Target, the HTH gntR-type domain-containing protein from Acrocarpospora macrocephala: MPEFQRRHDVHLWVQIYDTVRERIEDGTYPAGMSIPSESEMVDEFKAARNTVRKALRHLRDDGWIYTVAQLGSFPAAPSDPMSPPGRPPRQ

Starting minibinder: QLPIPSQAEIDAFLELIRRVIREYMKKNPRIKSGKDVTEKDAKAIAKLIVEQARKEGKYAEALIRTVEHKFSVKIARNFVADLQ

The predicted pose of the binder on its target:
């Protein structure tokens, strides 16, 4: 699994978004199982909970995950041939 | 590539979890709120959810496997707290 390394020229939530998308694309987060929880991502990425939530919201909006309340979030590879949106805006 | 479960299927699975937890609490009256739920309870509840979901045979495998492998005491406590 690729290690997460913080870059200071990019907002942290954007880096989290890209990392999670890449892990979904390369099968590190397989479609048959939930991705790590918010708390697990807070610990791994050394990020504030709201920063993780922002990344997850954009992943959900872009169709990379779906969320089941209280149970977790799951990979949701787009079924249509639509390019993902470009990089999320900085703020 | 697996299809995303419909919101109706997701809602039905969440209701299954609630039904199983309600029955567990009836059989275990010491559990009055989320704080009373132990790790042993969470494991028992997860097993019951998986058994019932597979018996009914209408739920996405990703949901069932997540309960089977990742249904923590924290998740169980949250569901119990929401049942009030």
């Amino acid at each position: 699994m690729p290690e997460f390394q913080r870059r200071h020229d990019v907002h942290l939530w954007v880096q989290i978004y890209d990392t999670v998308r890449e892990r979904i694309e390369d099968g590190t987060y397989p479609a048959g199982m939930s991705i790590p929880s918010e708390s697990e991502m807070v610990d791994e990425f050394k990020a504030a909970r709201n920063t993780v939530r922002k990344a997850l919201r954009h992943l959900r909006d872009d169709g990379w995950i779906y969320t089941v309340a209280q149970l977790g979030s799951f990979p949701a590879a787009p079924s249509d041939p639509m390019s993902p949106p470009g990089r999320p805006p900085r703020q | 590539q697996l299809p995303i479960p419909s919101q109706a299927e997701i809602d039905a699975f969440l209701e299954l979890i609630r039904r199983v937890i309600r029955e567990y609490m009836k059989k275990n009256p010491r559990i009055k709120s989320g704080k009373d739920v132990t790790e042993k309870d969470a494991k028992a509840i997860a097993k019951l959810i998986v058994e019932q979901a597979r018996k009914e045979g209408k739920y996405a495998e990703a949901l069932i496997r997540t309960v089977e492998h990742k249904f923590s005491v924290k998740i169980a406590r949250n569901f119990v707290a929401d049942l009030q």

The structures and binding effects described here are a model's presumably reasonable predictions, and none has been measured.

Problem: In the binder's third helix, A62 rests on target G32 and F74, while K70 lies against target M33 and hydrogen-bonds to target S34. What do A62→K and K70→R do?

Solution: The variant ranks lower than its parent, the starting design. The binder shifts, K62 leaves the alanine's site, and R70 keeps only the backbone bond to target S34, along with the M33 contact. Lysine may be too long for that site.

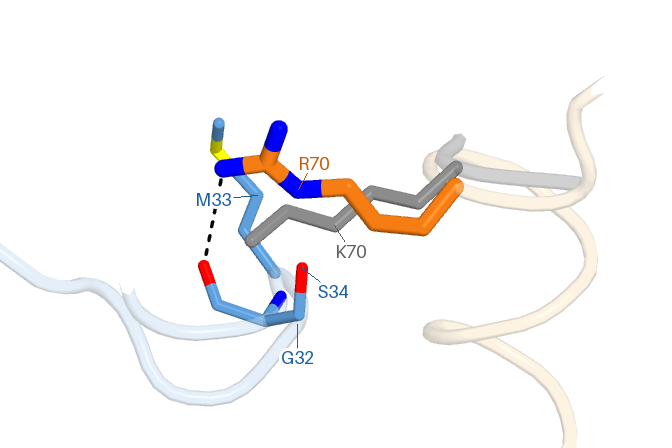
K70→R near target G32, M33 and S34, with the old side chain gray, the new one orange and target residues blue. Only one of the repeated predictions is pictured each time, with dashes for its possible hydrogen bonds; some don't hold up in repeat predictions, and the text doesn't count them.

Problem: Binder A62 touches target G32 and F74, R65 hydrogen-bonds to the target G32 backbone, and F79, in helix 4, meets target Q70. How do A62→L, R65→K and F79→Y fare?

Solution: They are predicted to diminish binding sharply. The model cannot place the variant reliably, so no contacts explain the drop.

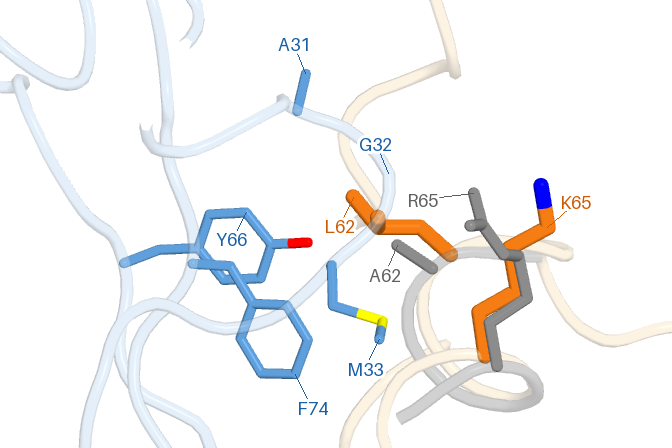
A62→L and R65→K overlaid on the parent's pose, near target G32 and F74.

Problem: The next step pairs Q1→W, at a binder terminus with no lasting contact, and A62→S, over target G32 and F74. What is the effect?

Solution: This is a poorer predicted binder. W1 reaches target P78 and S62 hydrogen-bonds to target Y66, but the serine loses target F74. Trading nonpolar packing for a polar contact may be a bad bargain here.

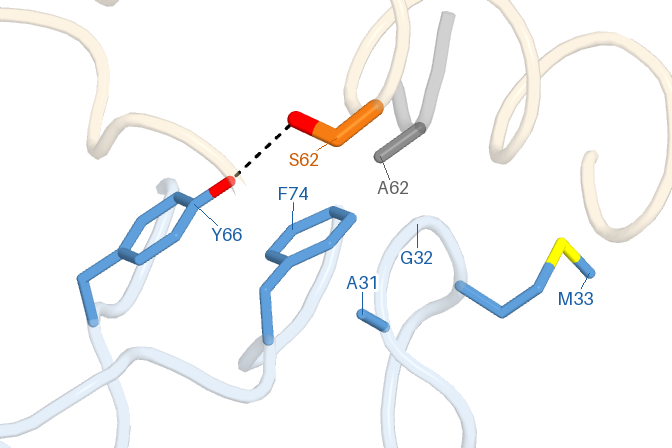
A62→S beside target G32, Y66 and F74.

Problem: Binder R65 bonds to the target G32 backbone, V67 leans on target L71, and I75 grazes target Q70 and L71. What follows from R65→Q, V67→L and I75→T?

Solution: The design ranks lower. Its position on the target is uncertain, leaving the cause open.

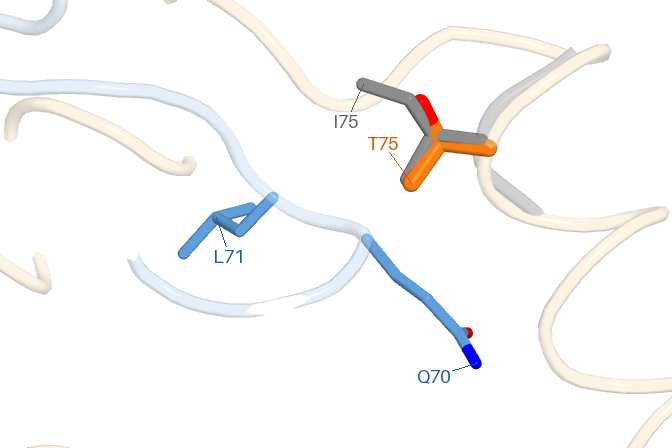
I75→T overlaid on the parent's pose, near target Q70 and L71.

Problem: L14, in the binder's first helix, covers target V68, while R65 and D82 hydrogen-bond to target G32 and Q70, respectively. What about L14→F, R65→I and D82→Y?

Solution: A much weaker binder is expected, and no dependable pose emerges. Crowding at position 14 or the loss of polar partners could contribute, though neither is shown.

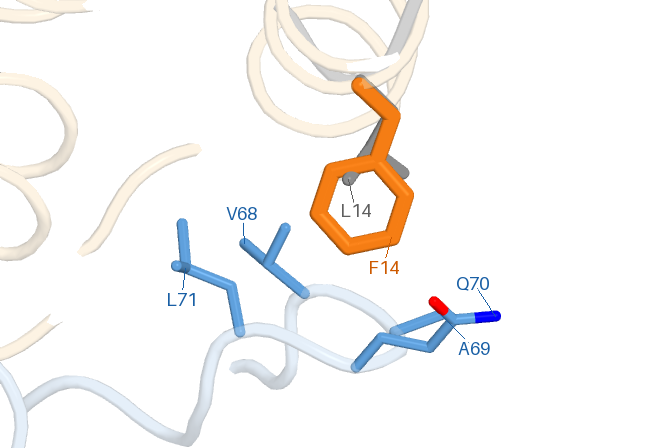
L14→F overlaid on the parent's pose, near target V68 and A69.

Problem: Binder T66 bonds to the target S34 backbone and sits against target L71 and F74, next to A62 on target G32 and F74. How do A62→T and T66→I compare with the parent?

Solution: They are predicted to be harmless, and the parent stays. In a shifted pose, T62 only brushes target Y66, and I66 keeps the nonpolar contacts without the hydrogen bond. Binder I75 and F79 settle on target L71, perhaps offsetting contacts lost elsewhere.

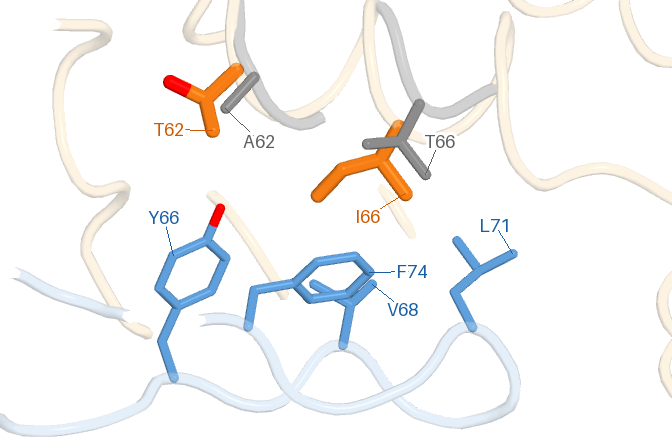
T66→I and A62→T near target Y66, L71 and F74, with the old binder overlaid on the new pose.

Problem: Binder T66 and K70 both hydrogen-bond to target S34. What happens with T66→V and K70→V?

Solution: The ranking is about level, so the parent is kept. The binder moves, and both valines lie against target L71 and F74. Hydrophobic packing can apparently stand in for the bonds to target S34.

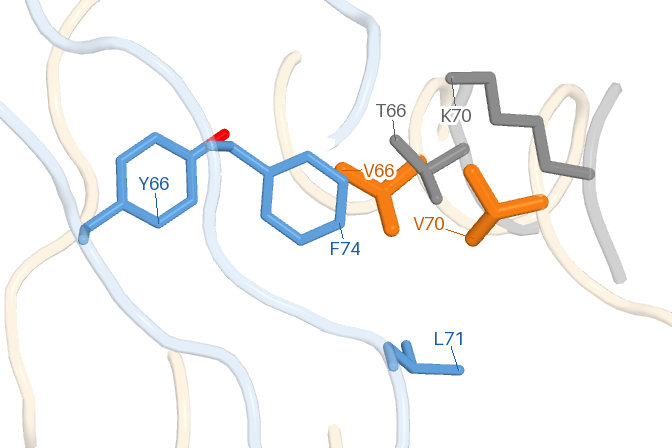
T66→V and K70→V near target L71 and F74, with the old binder overlaid on the new pose.

Problem: I4, in the binder's opening loop, touches target Y66 and A76, whereas E61, in helix 3, has no regular partner. What do I4→V and E61→D bring?

Solution: The pair is predicted to boost binding, and this design becomes the parent. V4 keeps both contacts, D61 still has none, and binder L2 now reaches target A31. A smaller residue 4 may let the loop settle, though its effect is not isolated.

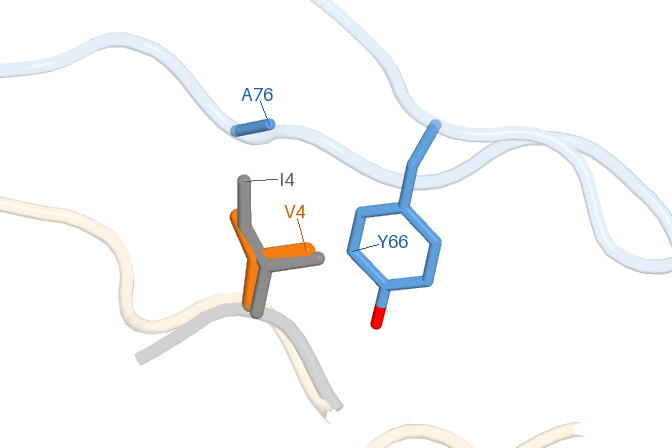
I4→V against target Y66 and A76.

Problem: Binder R65 now only skims target G32 and M33, while T66 still engages target S34, L71 and F74. How do R65→N and T66→Y perform?

Solution: They are predicted to be harmful. N65 and Y66 of the binder bond to the backbones of target G32 and L71, respectively, but binder V67, H69 and K70 each lose a contact. The bulky tyrosine may hold the rest of the helix away.

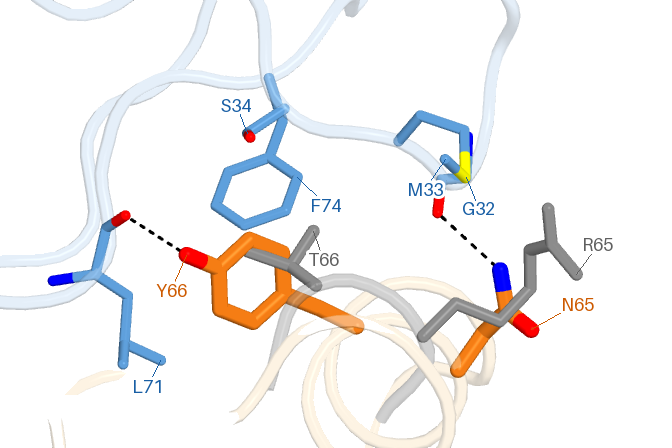
T66→Y and R65→N near target G32, S34, L71 and F74.

Problem: Binder L2 meets target A31, V4 meets target Y66 and A76, and T66 meets target S34, L71 and F74. What comes of L2→H, V4→P and T66→I?

Solution: The result is expected to be a stronger binder, and all three changes carry forward. The pose shifts: H2 forms a backbone-to-backbone hydrogen bond with target A77, P4 adds target G63, and I66 spans target Y66, L71 and F74. Since T66→I came in a neutral pair earlier, the gain may owe much to the loop, which proline could stiffen.

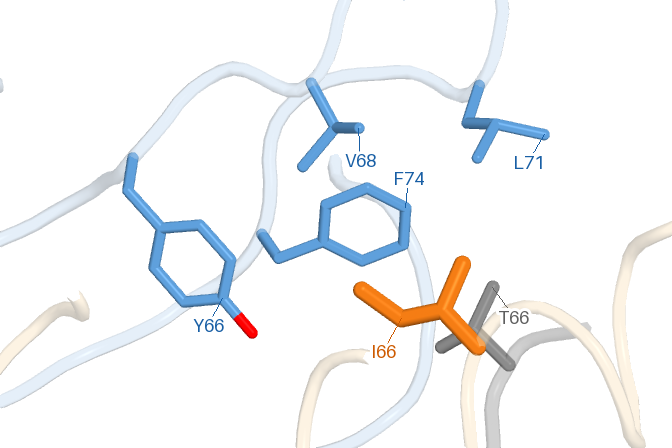
T66→I among target Y66, L71 and F74, with the old binder overlaid on the new pose.

Problem: Binder Q1 now lies along target A31 and P75 to A77, P4 sits on target G63, Y66 and A76, and F79 engages target Q70 and L71. What do Q1→H, P4→L and F79→L do?

Solution: The variant ranks far lower. H1 has no lasting contact, L4 loses target G63, and binder H2 loses its bond to target A77. L79 gives up target L71 and a hydrogen bond to target Q70. Both ends of the interface seem to loosen.

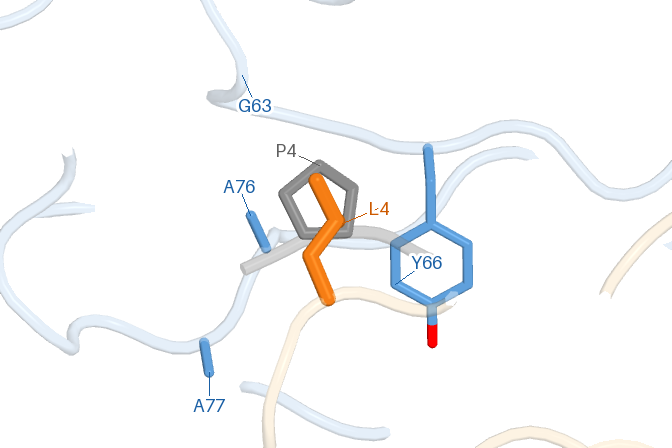
P4→L near target G63, Y66, A76 and A77.

Problem: Binder L63 lightly touches target Y66 and V68, while K70 and D82 hydrogen-bond to target S34 and Q70, respectively. How do L63→Y, K70→Y and D82→E turn out?

Solution: This is a much poorer predicted binder. Y70 spreads over target M33, S34 and F74, but Y63 and E82 find no steady partner. Those modest losses hardly explain so large a drop; tyrosine at 63 might disturb the binder's own packing.

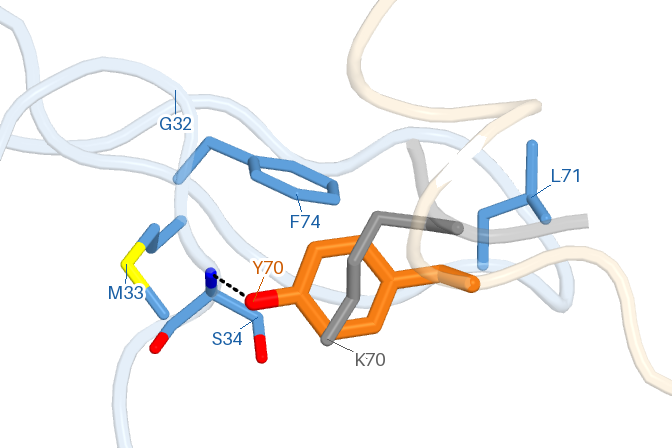
K70→Y beside target M33, S34 and F74.

Problem: With binder Q1 along target A31 and P75 to A77, K70 bonded to target S34 and D82 bonded to target Q70, what do Q1→N, K70→Q and D82→K achieve?

Solution: Together they are predicted to be helpful, giving a new parent. N1 touches target A76 and A77, binder Q70 only grazes the surface around target S34, and K82 rests on target Q70. Both hydrogen bonds go, and binder I66 loses target L71, so the contacts do not explain the gain.

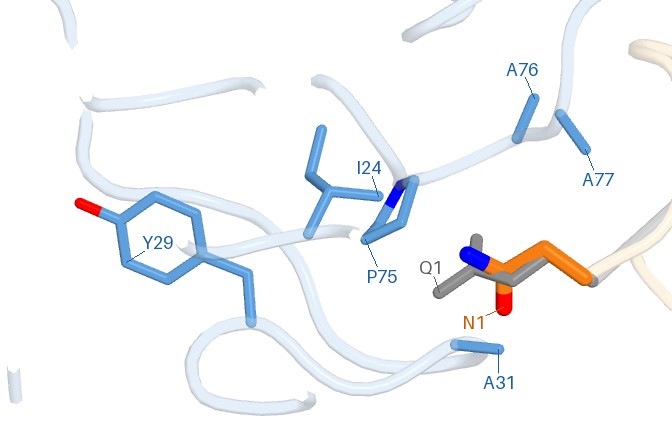
Q1→N near target A31, P75, A76 and A77.

Problem: Binder H2 pairs with the target A77 backbone, P4 covers target G63, Y66 and A76, and K82 touches target Q70. What about H2→L, P4→A and K82→E?

Solution: Predicted binding is essentially unchanged, and the parent stands. L2 keeps the backbone bond, which evidently does not require histidine. A4 retains only target Y66 and E82 makes just a glancing contact, suggesting that a small residue 4 and either charge at 82 are tolerable.

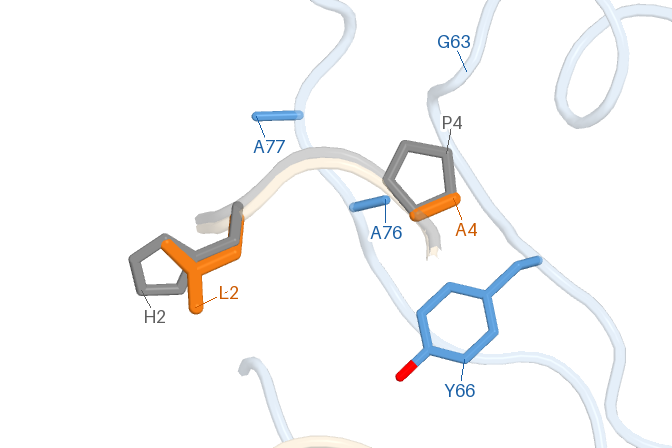
P4→A and H2→L near target Y66, A76 and A77.

Problem: Binder P5 lies on target Y66, I66 on target Y66 and F74, and F79 on target Q70 and L71. What follows from P5→M, I66→Y and F79→N?

Solution: The step is predicted to diminish binding greatly, and the model finds no trustworthy placement. Three nonpolar contact residues change at once, so none can be singled out.

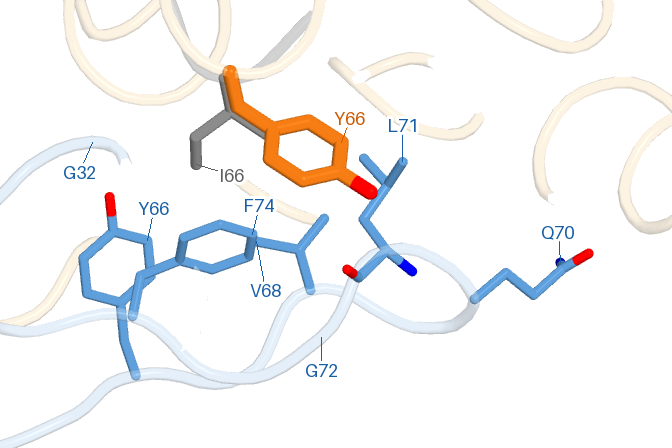
I66→Y overlaid on the parent's pose, near target Y66, L71 and F74.

Problem: Binder I66 touches target Y66 and F74, binder Q70 hovers near target G32 to S34 and F74, and I75 meets target L71. How do I66→P, Q70→N and I75→M fare?

Solution: The design is expected to be a weaker binder. N70 bonds to the target G32 backbone and M75 keeps target L71, but P66 holds only target F74. Proline, lacking a backbone NH, may also distort helix 3.

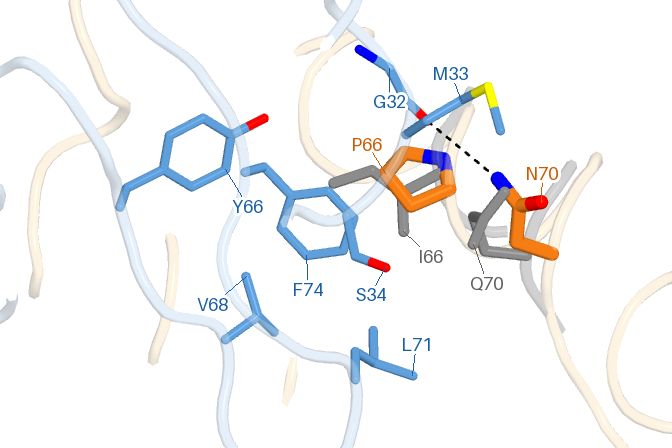
I66→P and Q70→N near target G32, Y66 and F74.

Problem: Binder P4 sits on target G63, Y66 and A76, L14 covers target V68 and A69, and L63 brushes target Y66 and V68. What do P4→V, L14→Q and L63→I do?

Solution: They rank far below the parent. V4 loses target A76, I63 makes no lasting contact, and Q14 stays on target V68 while bonding to the target A69 backbone. Valine served well at position 4 earlier, so suspicion leans toward the two lost leucines.

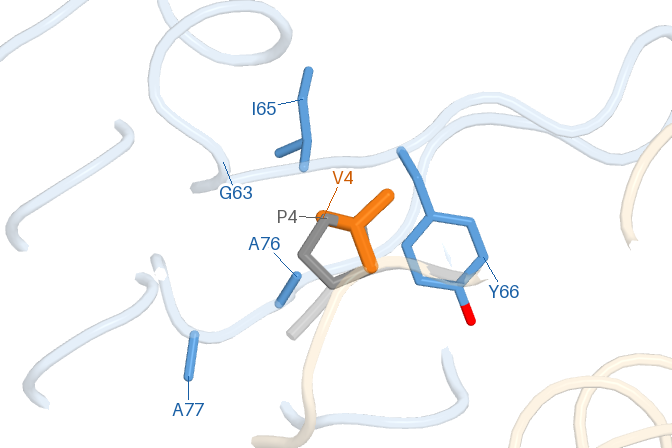
P4→V near target G63, Y66 and A76.

Problem: In the binder's opening loop, N1 touches target A76 and A77, P4 touches target G63, Y66 and A76, and P5 touches target Y66. What is the effect of N1→T, P4→L and P5→M?

Solution: They are predicted to be very harmful. M5 keeps target Y66, but the pose of the loop suffers: T1 disengages, L4 merely grazes target G63, and binder H2 loses its bond to target A77. That bond also vanished in the earlier step with P4→L, so leucine may fit poorly, although position 1 changed both times.

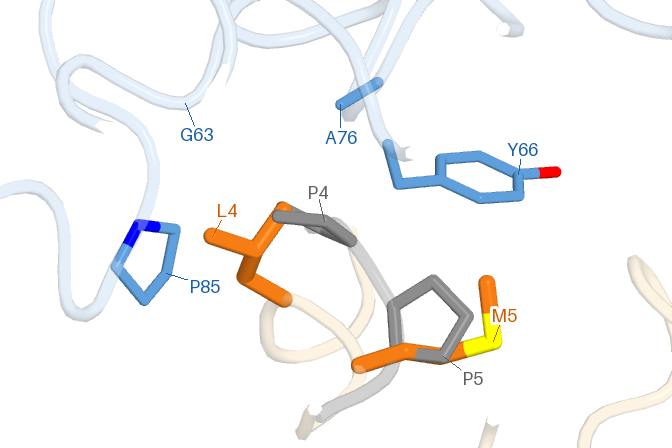
P4→L and P5→M near target G63, Y66 and A76, with the old binder overlaid on the new pose.

Problem: Binder L63 skims target Y66 and V68, F79 lies on target Q70 and L71, and K82 touches target Q70. What comes of L63→V, F79→P and K82→R?

Solution: This is a far poorer predicted binder, without a reliable pose. Proline could plausibly break helix 4 as well as remove the aromatic contact, but the changes cannot be separated.

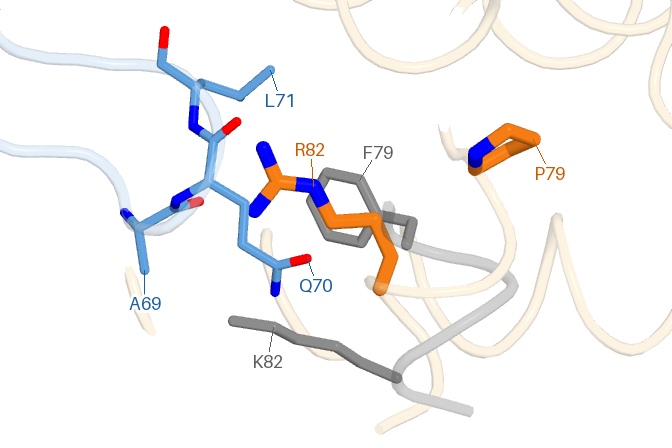
K82→R and F79→P overlaid on the parent's pose, near target Q70 and L71.

The best design overall is the parent created by Q1→N, K70→Q and D82→K, which also carries L2→H, I4→P, E61→D and T66→I relative to the start. It is expected to be a much stronger binder than the starting design, and its interface is modelled with confidence.

Final sequence: NHPPPSQAEIDAFLELIRRVIREYMKKNPRIKSGKDVTEKDAKAIAKLIVEQARKEGKYADALIRIVEHQFSVKIARNFVAKLQ

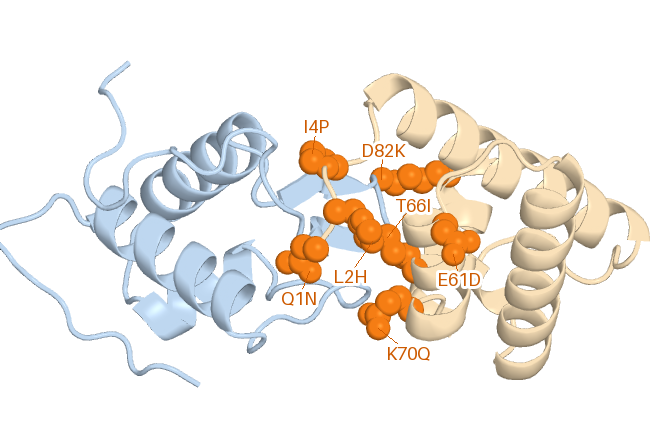
The final complex, with the target pale blue, the binder pale orange and side chains that differ from the start as orange spheres.

The predictions favor a binder that covers target Y66, V68, L71 and F74 with nonpolar side chains. Binder P5, I10, L14, I66, I75 and F79 supply that cover. Position 66 suits a compact branched residue such as isoleucine, whereas variants with tyrosine or proline there rank lower. The opening loop does best with a compact residue at position 4, such as proline, beside target G63, Y66 and A76, and with the backbone of residue 2 paired to target A77. Binder positions 70 and 82 accept varied side chains, and hydrogen bonds to target S34 and Q70 appear dispensable.

The predictions also favor keeping A62, L63 and R65 in the binder, and avoiding leucine at 4 or proline within the contacting helices. Every variant that replaces binder P5, L14, L63 or F79 ranks far lower, although always alongside other changes. A new hydrogen bond does not by itself make a better predicted binder against this target; preserving the nonpolar fit seems the safer course.